Fitting a nanobody to a helical face of a DUF6074 protein

A helical surface that mixes charged side chains with greasy and aromatic ones poses a chemical problem: a binder must cover the nonpolar patches without stranding polar groups away from water or a partner. Here that surface belongs to a DUF6074 family protein from an unclassified Mesorhizobium, and the binder is a nanobody. All structures and binding outcomes below are computed predictions, and none comes from an assay.

Target sequence: MCIPLYRQRRIVSVVAEALSSKDGEHANRFLRQTARNLLRQLVASGVAVETAEEEVRMLLYVVLGEMQRNSVGGRK

Starting nanobody: EVQLVESGGGLVQPGRSLTLSCAASGFTVSTYVMGWYRQAPGKQRELVAAINNRVTYYADSVKGRFTISRDNAKNSIYLQMNSLRPEDTALYYCAAGPADSPNLYWGQGTQVTVSS

Folding the sequences together gives this model.
């Protein structure tokens, strides 16, 4: 079964963890590089560019939500 | 400038349905990812559902019961919640982004309480 990137918890967690360890400019660079790499991979696999862009945007949205959960160290 | 206003929360019995609304102003809903988070007392805030121009996301705990939708003409998103359970009890927030920074814009929330 093919699972979109934003649903793969391992990918979401790895990106969120890496992003939380970086300061503002390094974090922005990491986000841009990650987004570009994922977009390239999706397009190379046959995904239309507009759809690939929206999937990457969704991944970033989910990643930011994961960071909020991880940054507090809560009971989940 | 950017505002997200949630509405539609309330007290409902288990098994019933409820529709939440989020009206956006200061930006066009089709330009960002839009979604719903919820936070139950004593728990971390969690993503429930999200939508953009091509994709939708649902947390596993709500998939099949909740439906997110968007109405570009009304600059709004909605969350249809069916088969509600006591564990769905939470403050539900509308969230949008990211825009020019790695931060989301947040509404003030609307309370959903599922109880007999």
């Amino acid at each position: 079964m093919c699972i979109p990137l934003y649903r793969q918890r391992r990918i979401v967690s790895v990106v969120a963890e890496a992003l939380s360890s970086k300061d503002g400019e390094h974090a922005n660079r990491f986000l841009r590089q990650t987004a570009r790499n994922l977009l390239r991979q999706l397009v190379a696999s046959g995904v239309a560019v507009e759809t690939a862009e929206e999937e990457v945007r969704m991944l970033l949205y989910v990643v930011l939500g994961e960071m909020q959960r991880n940054s507090v160290g809560g009971r989940k | 400038e950017v505002q997200l206003v949630e509405s539609g929360g309330g007290l409902v019995q288990p098994g019933r349905s409820l529709t939440l609304s989020c009206a956006a102003s200061g930006f066009t809903v089709s330009t960002y990812v839009m979604g719903w988070y919820r936070q139950a007392p004593g728990k971390q805030r969690e993503l429930v559902a999200a939508i953009n121009n091509r994709v939708t996301y649902y947390a596993d705990s709500v998939k099949g019961r909740f439906t997110i939708s968007r109405d570009n003409a009304k600059n709004s998103i909605y969350l249809q919640m069916n088969s509600l359970r006591p564990e769905d009890t939470a403050l539900y927030y509308c969230a949008a982004g990211p825009a020019d920074s790695p931060n989301l814009y947040w509404g003030q929330g609307t309370q959903v309480t599922v109880s007999s």

Residues are numbered sequentially along each chain, not by an antibody scheme. Every mutation is in the binder and is made on the working design, the best so far, against which the variant is then judged.

In CDR3, L104 rests against the target's Y61 and L64. Does L104N reduce binding?

Prediction: Yes, it reduces it, and leucine stays. Asparagine only grazes target Y61, and the pose shifts. New contacts form elsewhere with target T51 and V62, but they apparently cannot make up for losing a nonpolar cover over Y61 and L64.

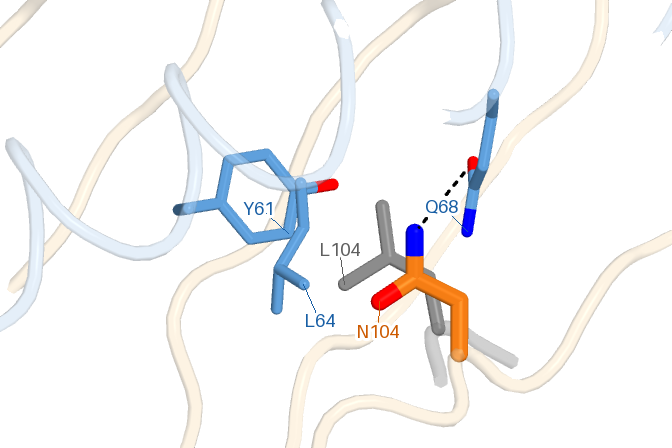
L104N, with the old side chain in gray, the new one in orange, and target Y61, L64 and Q68 in blue. Each close-up shows one of several predicted models, with close polar atoms joined by dashes; the discussion ignores those that don't recur across predictions.

In CDR2, N52 lies against target E54 and hydrogen-bonds to its side chain and backbone. Is N52Y bad news for binding?

Prediction: No, it is neutral news, and the working design is unchanged. Tyrosine hydrogen-bonds to target E53 and R57 and leans on E54 and R57, while binder R54 and V55 lose their packing with target E54 and M58, respectively. Gains and losses may cancel.

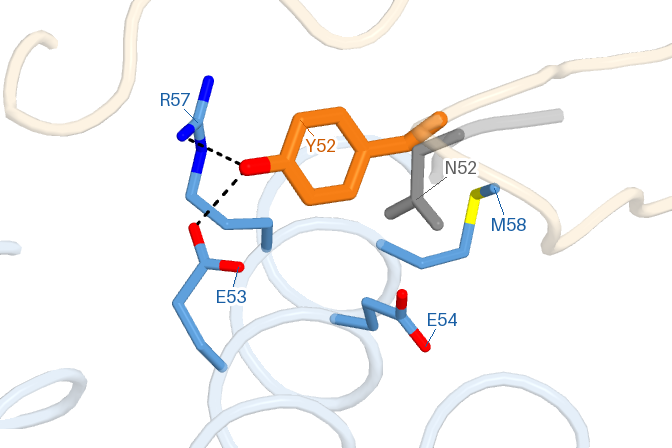
N52Y beside target E53, E54, R57 and M58.

V33 in CDR1 nestles among target R57, M58 and Y61. How would you describe the impact of V33I on binding?

Prediction: Negative, most likely, so valine stays. Isoleucine touches the same residues, but binder N52 and N53 each lose some contact with target E54. The extra carbon may nudge CDR2 out of place, outweighing new contacts with target G65 and Q68.

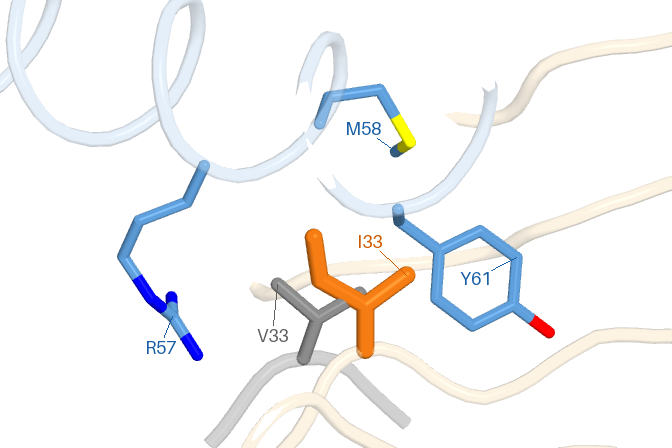
V33I among target R57, M58 and Y61.

D100 in CDR3 makes no lasting contact with the target. Does the D100Y variant bind less or more avidly than the working design?

Prediction: More avidly, and D100Y is carried forward. The ring reaches target A35, R57 and L60, so an idle position probably now buries nonpolar surface. Gains elsewhere include a salt bridge from binder D60 to target R7 and a hydrogen bond from binder Y37 to the backbone of target G65.

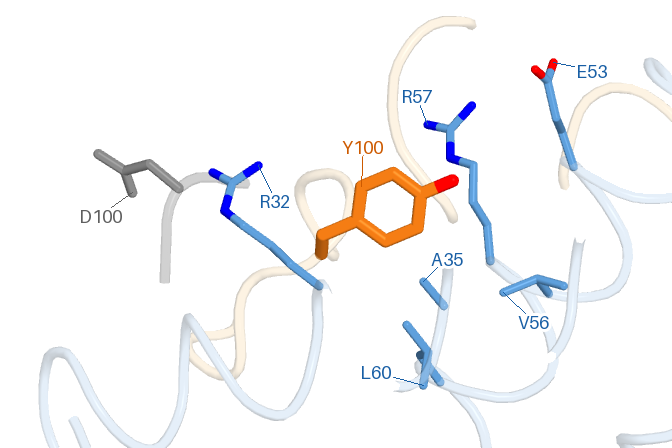
D100Y, with the old binder laid onto the new pose, near target R32, A35, R57 and L60.

With Y100 in place, N52 still hydrogen-bonds to target E54. Were the binder to carry N52Y now, how would it fare?

Prediction: Likely better than the working design, which takes up N52Y. Tyrosine again bonds to target E53 and R57. This time binder R54 gains a salt bridge to target E54, and binder N53 bonds to E54 through its side chain instead of its backbone, though the bridge to target R7 is lost. The tyrosine's own contacts match the earlier attempt, so its value seems to depend on how its neighbors settle.

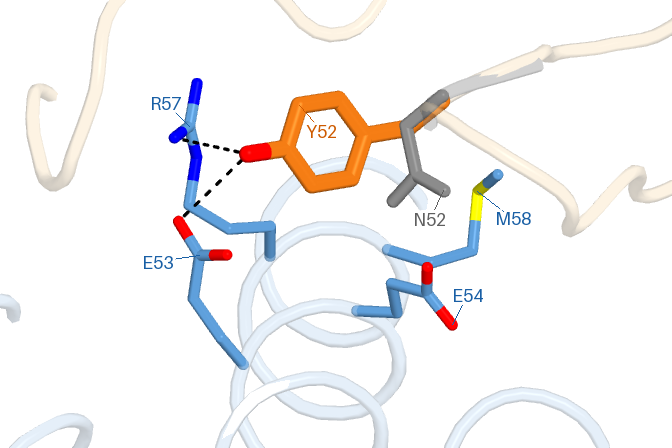
N52Y in the Y100 background, with target E53, E54, R57 and M58.

Binder L104 continues to cover target Y61 and L64. Does L104R weaken binding?

Prediction: Yes, greatly, and leucine is kept. Arginine finds no stable partner, binder G35 loses its backbone hydrogen bond to target Y61, and binder Y37 comes away from target G65 and Q68. As with asparagine, a polar side chain appears ill suited to this greasy patch.

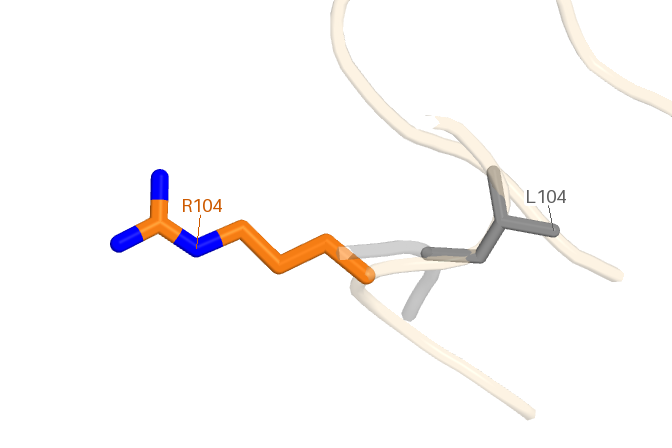
L104R, with the old binder laid onto the new pose and no target residue near enough to draw.

A50 in CDR2 sits against target M58 and Y61. Does A50Y spell trouble for binding?

Prediction: Yes, binding suffers badly, and alanine stays. Tyrosine keeps those partners and adds target Y6, but binder V33, Y37 and E46 lose touch with target M58, Q68 and R69, respectively. A large ring here plausibly props the surfaces apart.

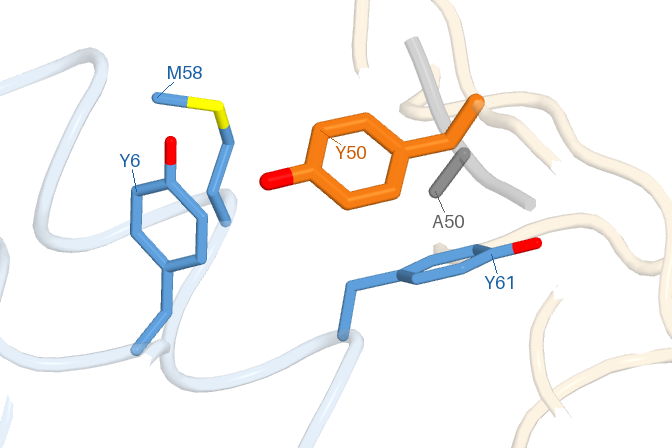
A50Y with target Y6, M58 and Y61.

P102 in CDR3 touches target N28 and L31. What impact would you expect from P102A?

Prediction: Negligible, most likely, and proline remains. Alanine gives up that packing but hydrogen-bonds to target N28 through its backbone, which looks like an even trade.

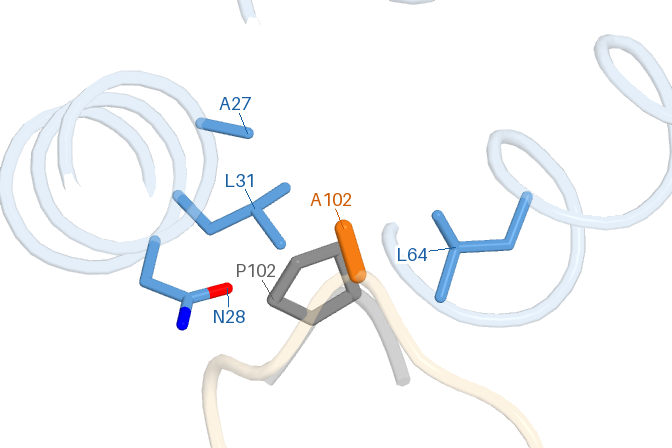
P102A near target A27, N28, L31 and L64.

G97 in CDR3 only brushes target R57 and Y61. Does the G97W variant bind less or more avidly than the working design?

Prediction: Far less avidly, so the mutation is dropped. Tryptophan contacts target R57, L60, Y61 and L64, yet binder Y37 and E46 part from target Q68 and R69. The rigid ring may demand more room than the interface can give, however many neighbors it touches.

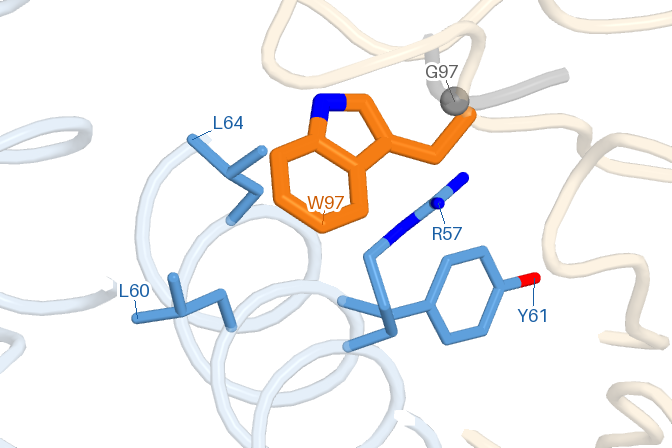
G97W with target R57, L60, Y61 and L64.

Binder Y100 lies across target A35, R57 and L60. Were the binder to carry Y100F, how would it fare?

Prediction: Likely worse than the working design, so tyrosine stays. Phenylalanine touches target R32 and A35 but leaves R57 and L60. The hydroxyl may help orient the ring, although no specific hydrogen bond is evident to explain this.

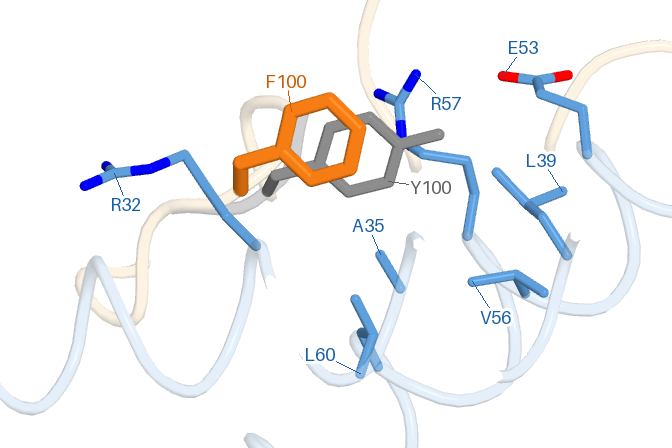
Y100F near target R32, A35, R57 and L60.

Binder V33 still meets target R57, M58 and Y61. Does V33L reduce binding?

Prediction: Yes, sharply, and valine is retained. Leucine has the same partners, while binder V55 loses target M58 and the backbone of binder G97 gains a bond to target R57. These changes hardly explain so large a drop, but together with V33I they suggest a space sized for valine.

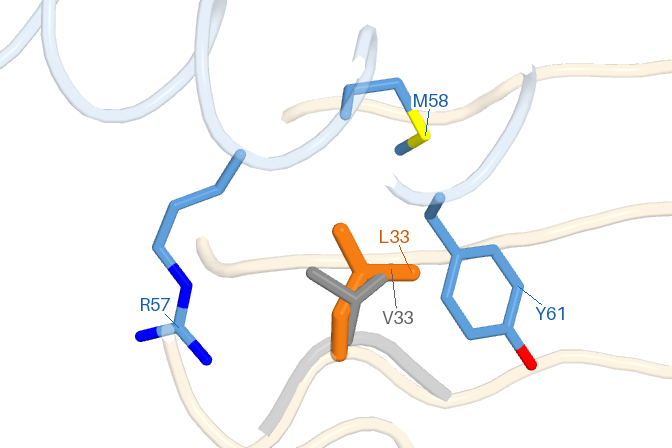
V33L among target R57, M58 and Y61.

The methyl group of binder A50 faces target M58 and Y61. Is A50V bad news for binding?

Prediction: Yes, very bad news, and alanine stays. Valine keeps those partners, but the contacts that binder V33, Y37 and E46 lose with A50Y disappear here too, despite gains elsewhere. Even a modest increase in bulk seems too much.

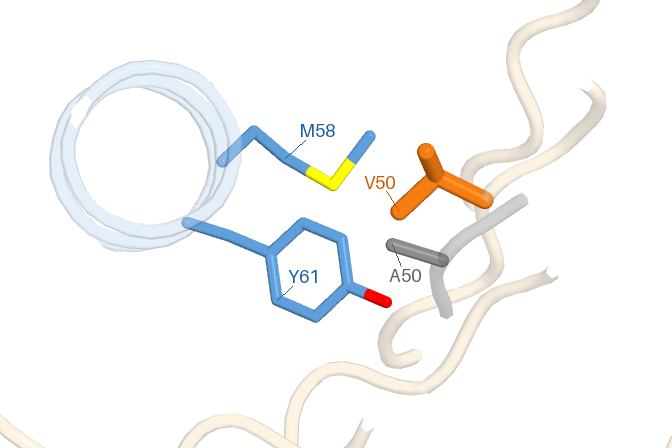
A50V against target M58 and Y61.

G35 in CDR1 hydrogen-bonds to target Y61 through its backbone. How would you describe the impact of G35L?

Prediction: Negative, most likely, so glycine remains. Leucine touches target Y61, but that tyrosine now bonds to the binder backbone at P98 and S101 rather than position 35, and binder Y37 loses its packing with target Y61 and G65. The added side chain probably occupies space the target's ring needs.

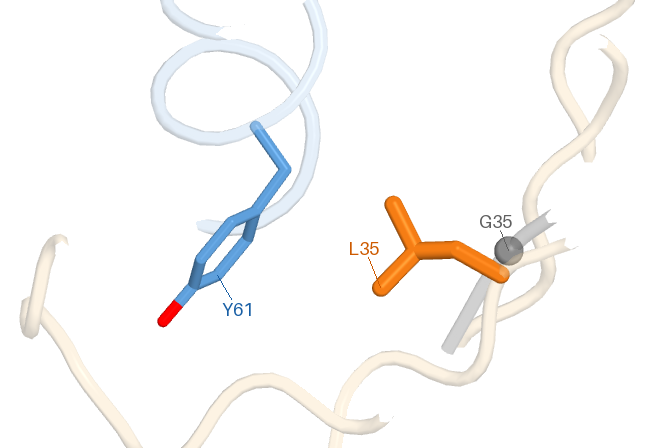
G35L beside target Y61.

Binder G97 still makes only glancing contact with target R57 and Y61. Is the G97Q variant a less or more avid binder than the working design?

Prediction: More avid, and G97Q is carried forward. Glutamine settles against target Y61 and L64, binder P102 gains contact with target A27, and nothing is lost elsewhere. Unlike tryptophan, a slim, flexible side chain can apparently fill this gap without disturbing its surroundings.

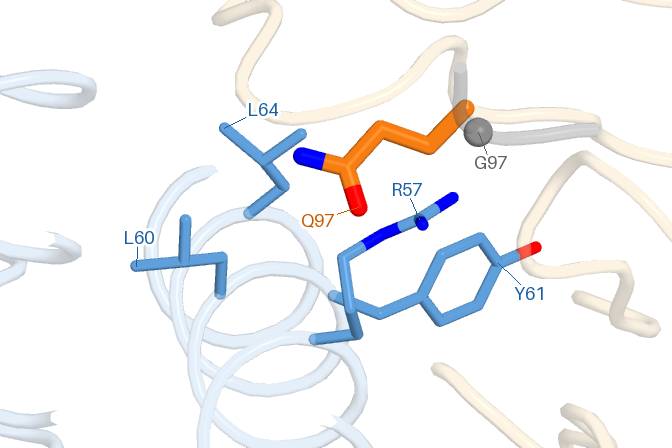
G97Q with target R57, L60, Y61 and L64.

Binder Y52 now lies along target E53, E54 and R57, hydrogen-bonding to E53 and R57. Were the binder to revert through Y52N, how would it fare?

Prediction: Likely worse than the working design, which keeps tyrosine. Asparagine regains its bonds to target E54 and touches M58, but gives up E53 and R57, and binder R54 loses its salt bridge to target E54. Tyrosine's longer reach seems to support a better polar network in this background.

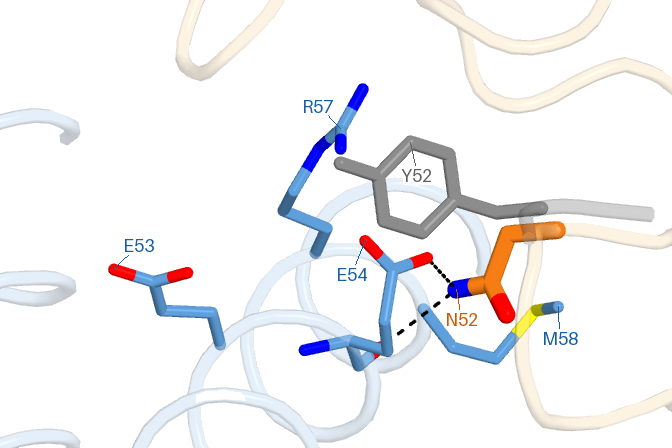
Y52N beside target E53, E54, R57 and M58.

The same Y52 offers both a ring and a hydroxyl to the charged patch around target E53 and R57. Does Y52L reduce binding?

Prediction: Yes, it does, and tyrosine stays. Leucine still rests on target E54 and R57, but its side chain cannot hydrogen-bond. Nonpolar bulk alone appears insufficient among these charges.

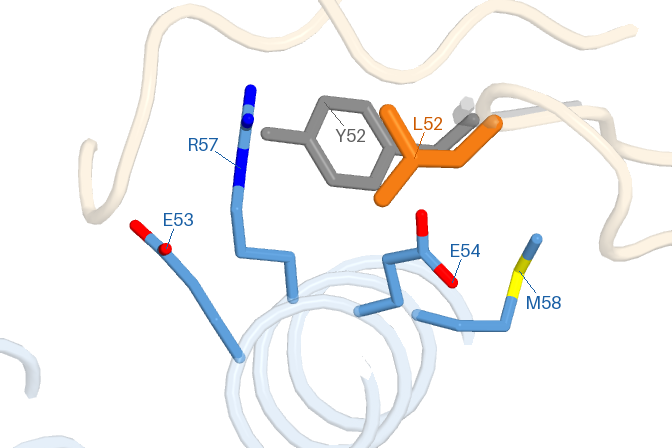
Y52L beside target E53, E54, R57 and M58.

I51 in CDR2 scarcely reaches target M58. Is I51L bad news for binding?

Prediction: No, binding holds, and isoleucine is left in place. Leucine is just as marginal to target M58, so the target probably senses little of the swap.

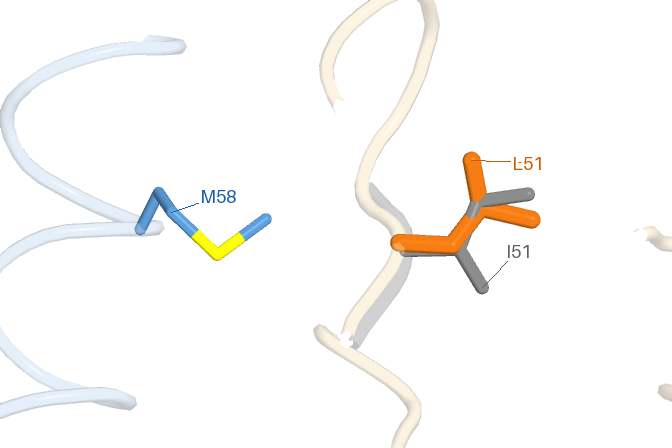
I51L near target M58.

The best design overall carries N52Y, G97Q and D100Y. It is predicted to bind far better than the starting nanobody, and its interface is modelled with confidence.

Final sequence: EVQLVESGGGLVQPGRSLTLSCAASGFTVSTYVMGWYRQAPGKQRELVAAIYNRVTYYADSVKGRFTISRDNAKNSIYLQMNSLRPEDTALYYCAAQPAYSPNLYWGQGTQVTVSS

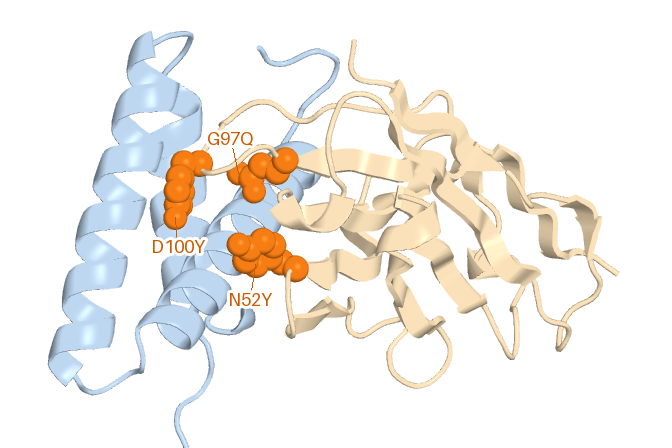
The whole final complex, with the target in pale blue, the binder in pale orange, and the side chains changed by N52Y, G97Q and D100Y as orange spheres.

The predictions favor a binder that fits closely around target Y61 and its neighbors M58 and L64. On the binder, that means small residues at V33, G35 and A50, a nonpolar leucine at 104, and a slender glutamine at 97. Tyrosine is favored at 100, where it reaches target A35, R57 and L60, and, once Y100 is present, at 52, where it bonds to target E53 and R57. Framework residues Y37, Q44, E46 and L47 extend the modelled interface along the helix toward target R69, though no variant tests them, while binder positions 51 and 102 tolerate the mild swaps tried.

The predictions disfavor added bulk at binder positions 33, 35 and 50, a large rigid ring at 97, a polar or charged side chain at 104, and loss of the tyrosine at 52 or 100. On this target, extra contact tends to pay when it fills open space and leaves the rest of the interface seated.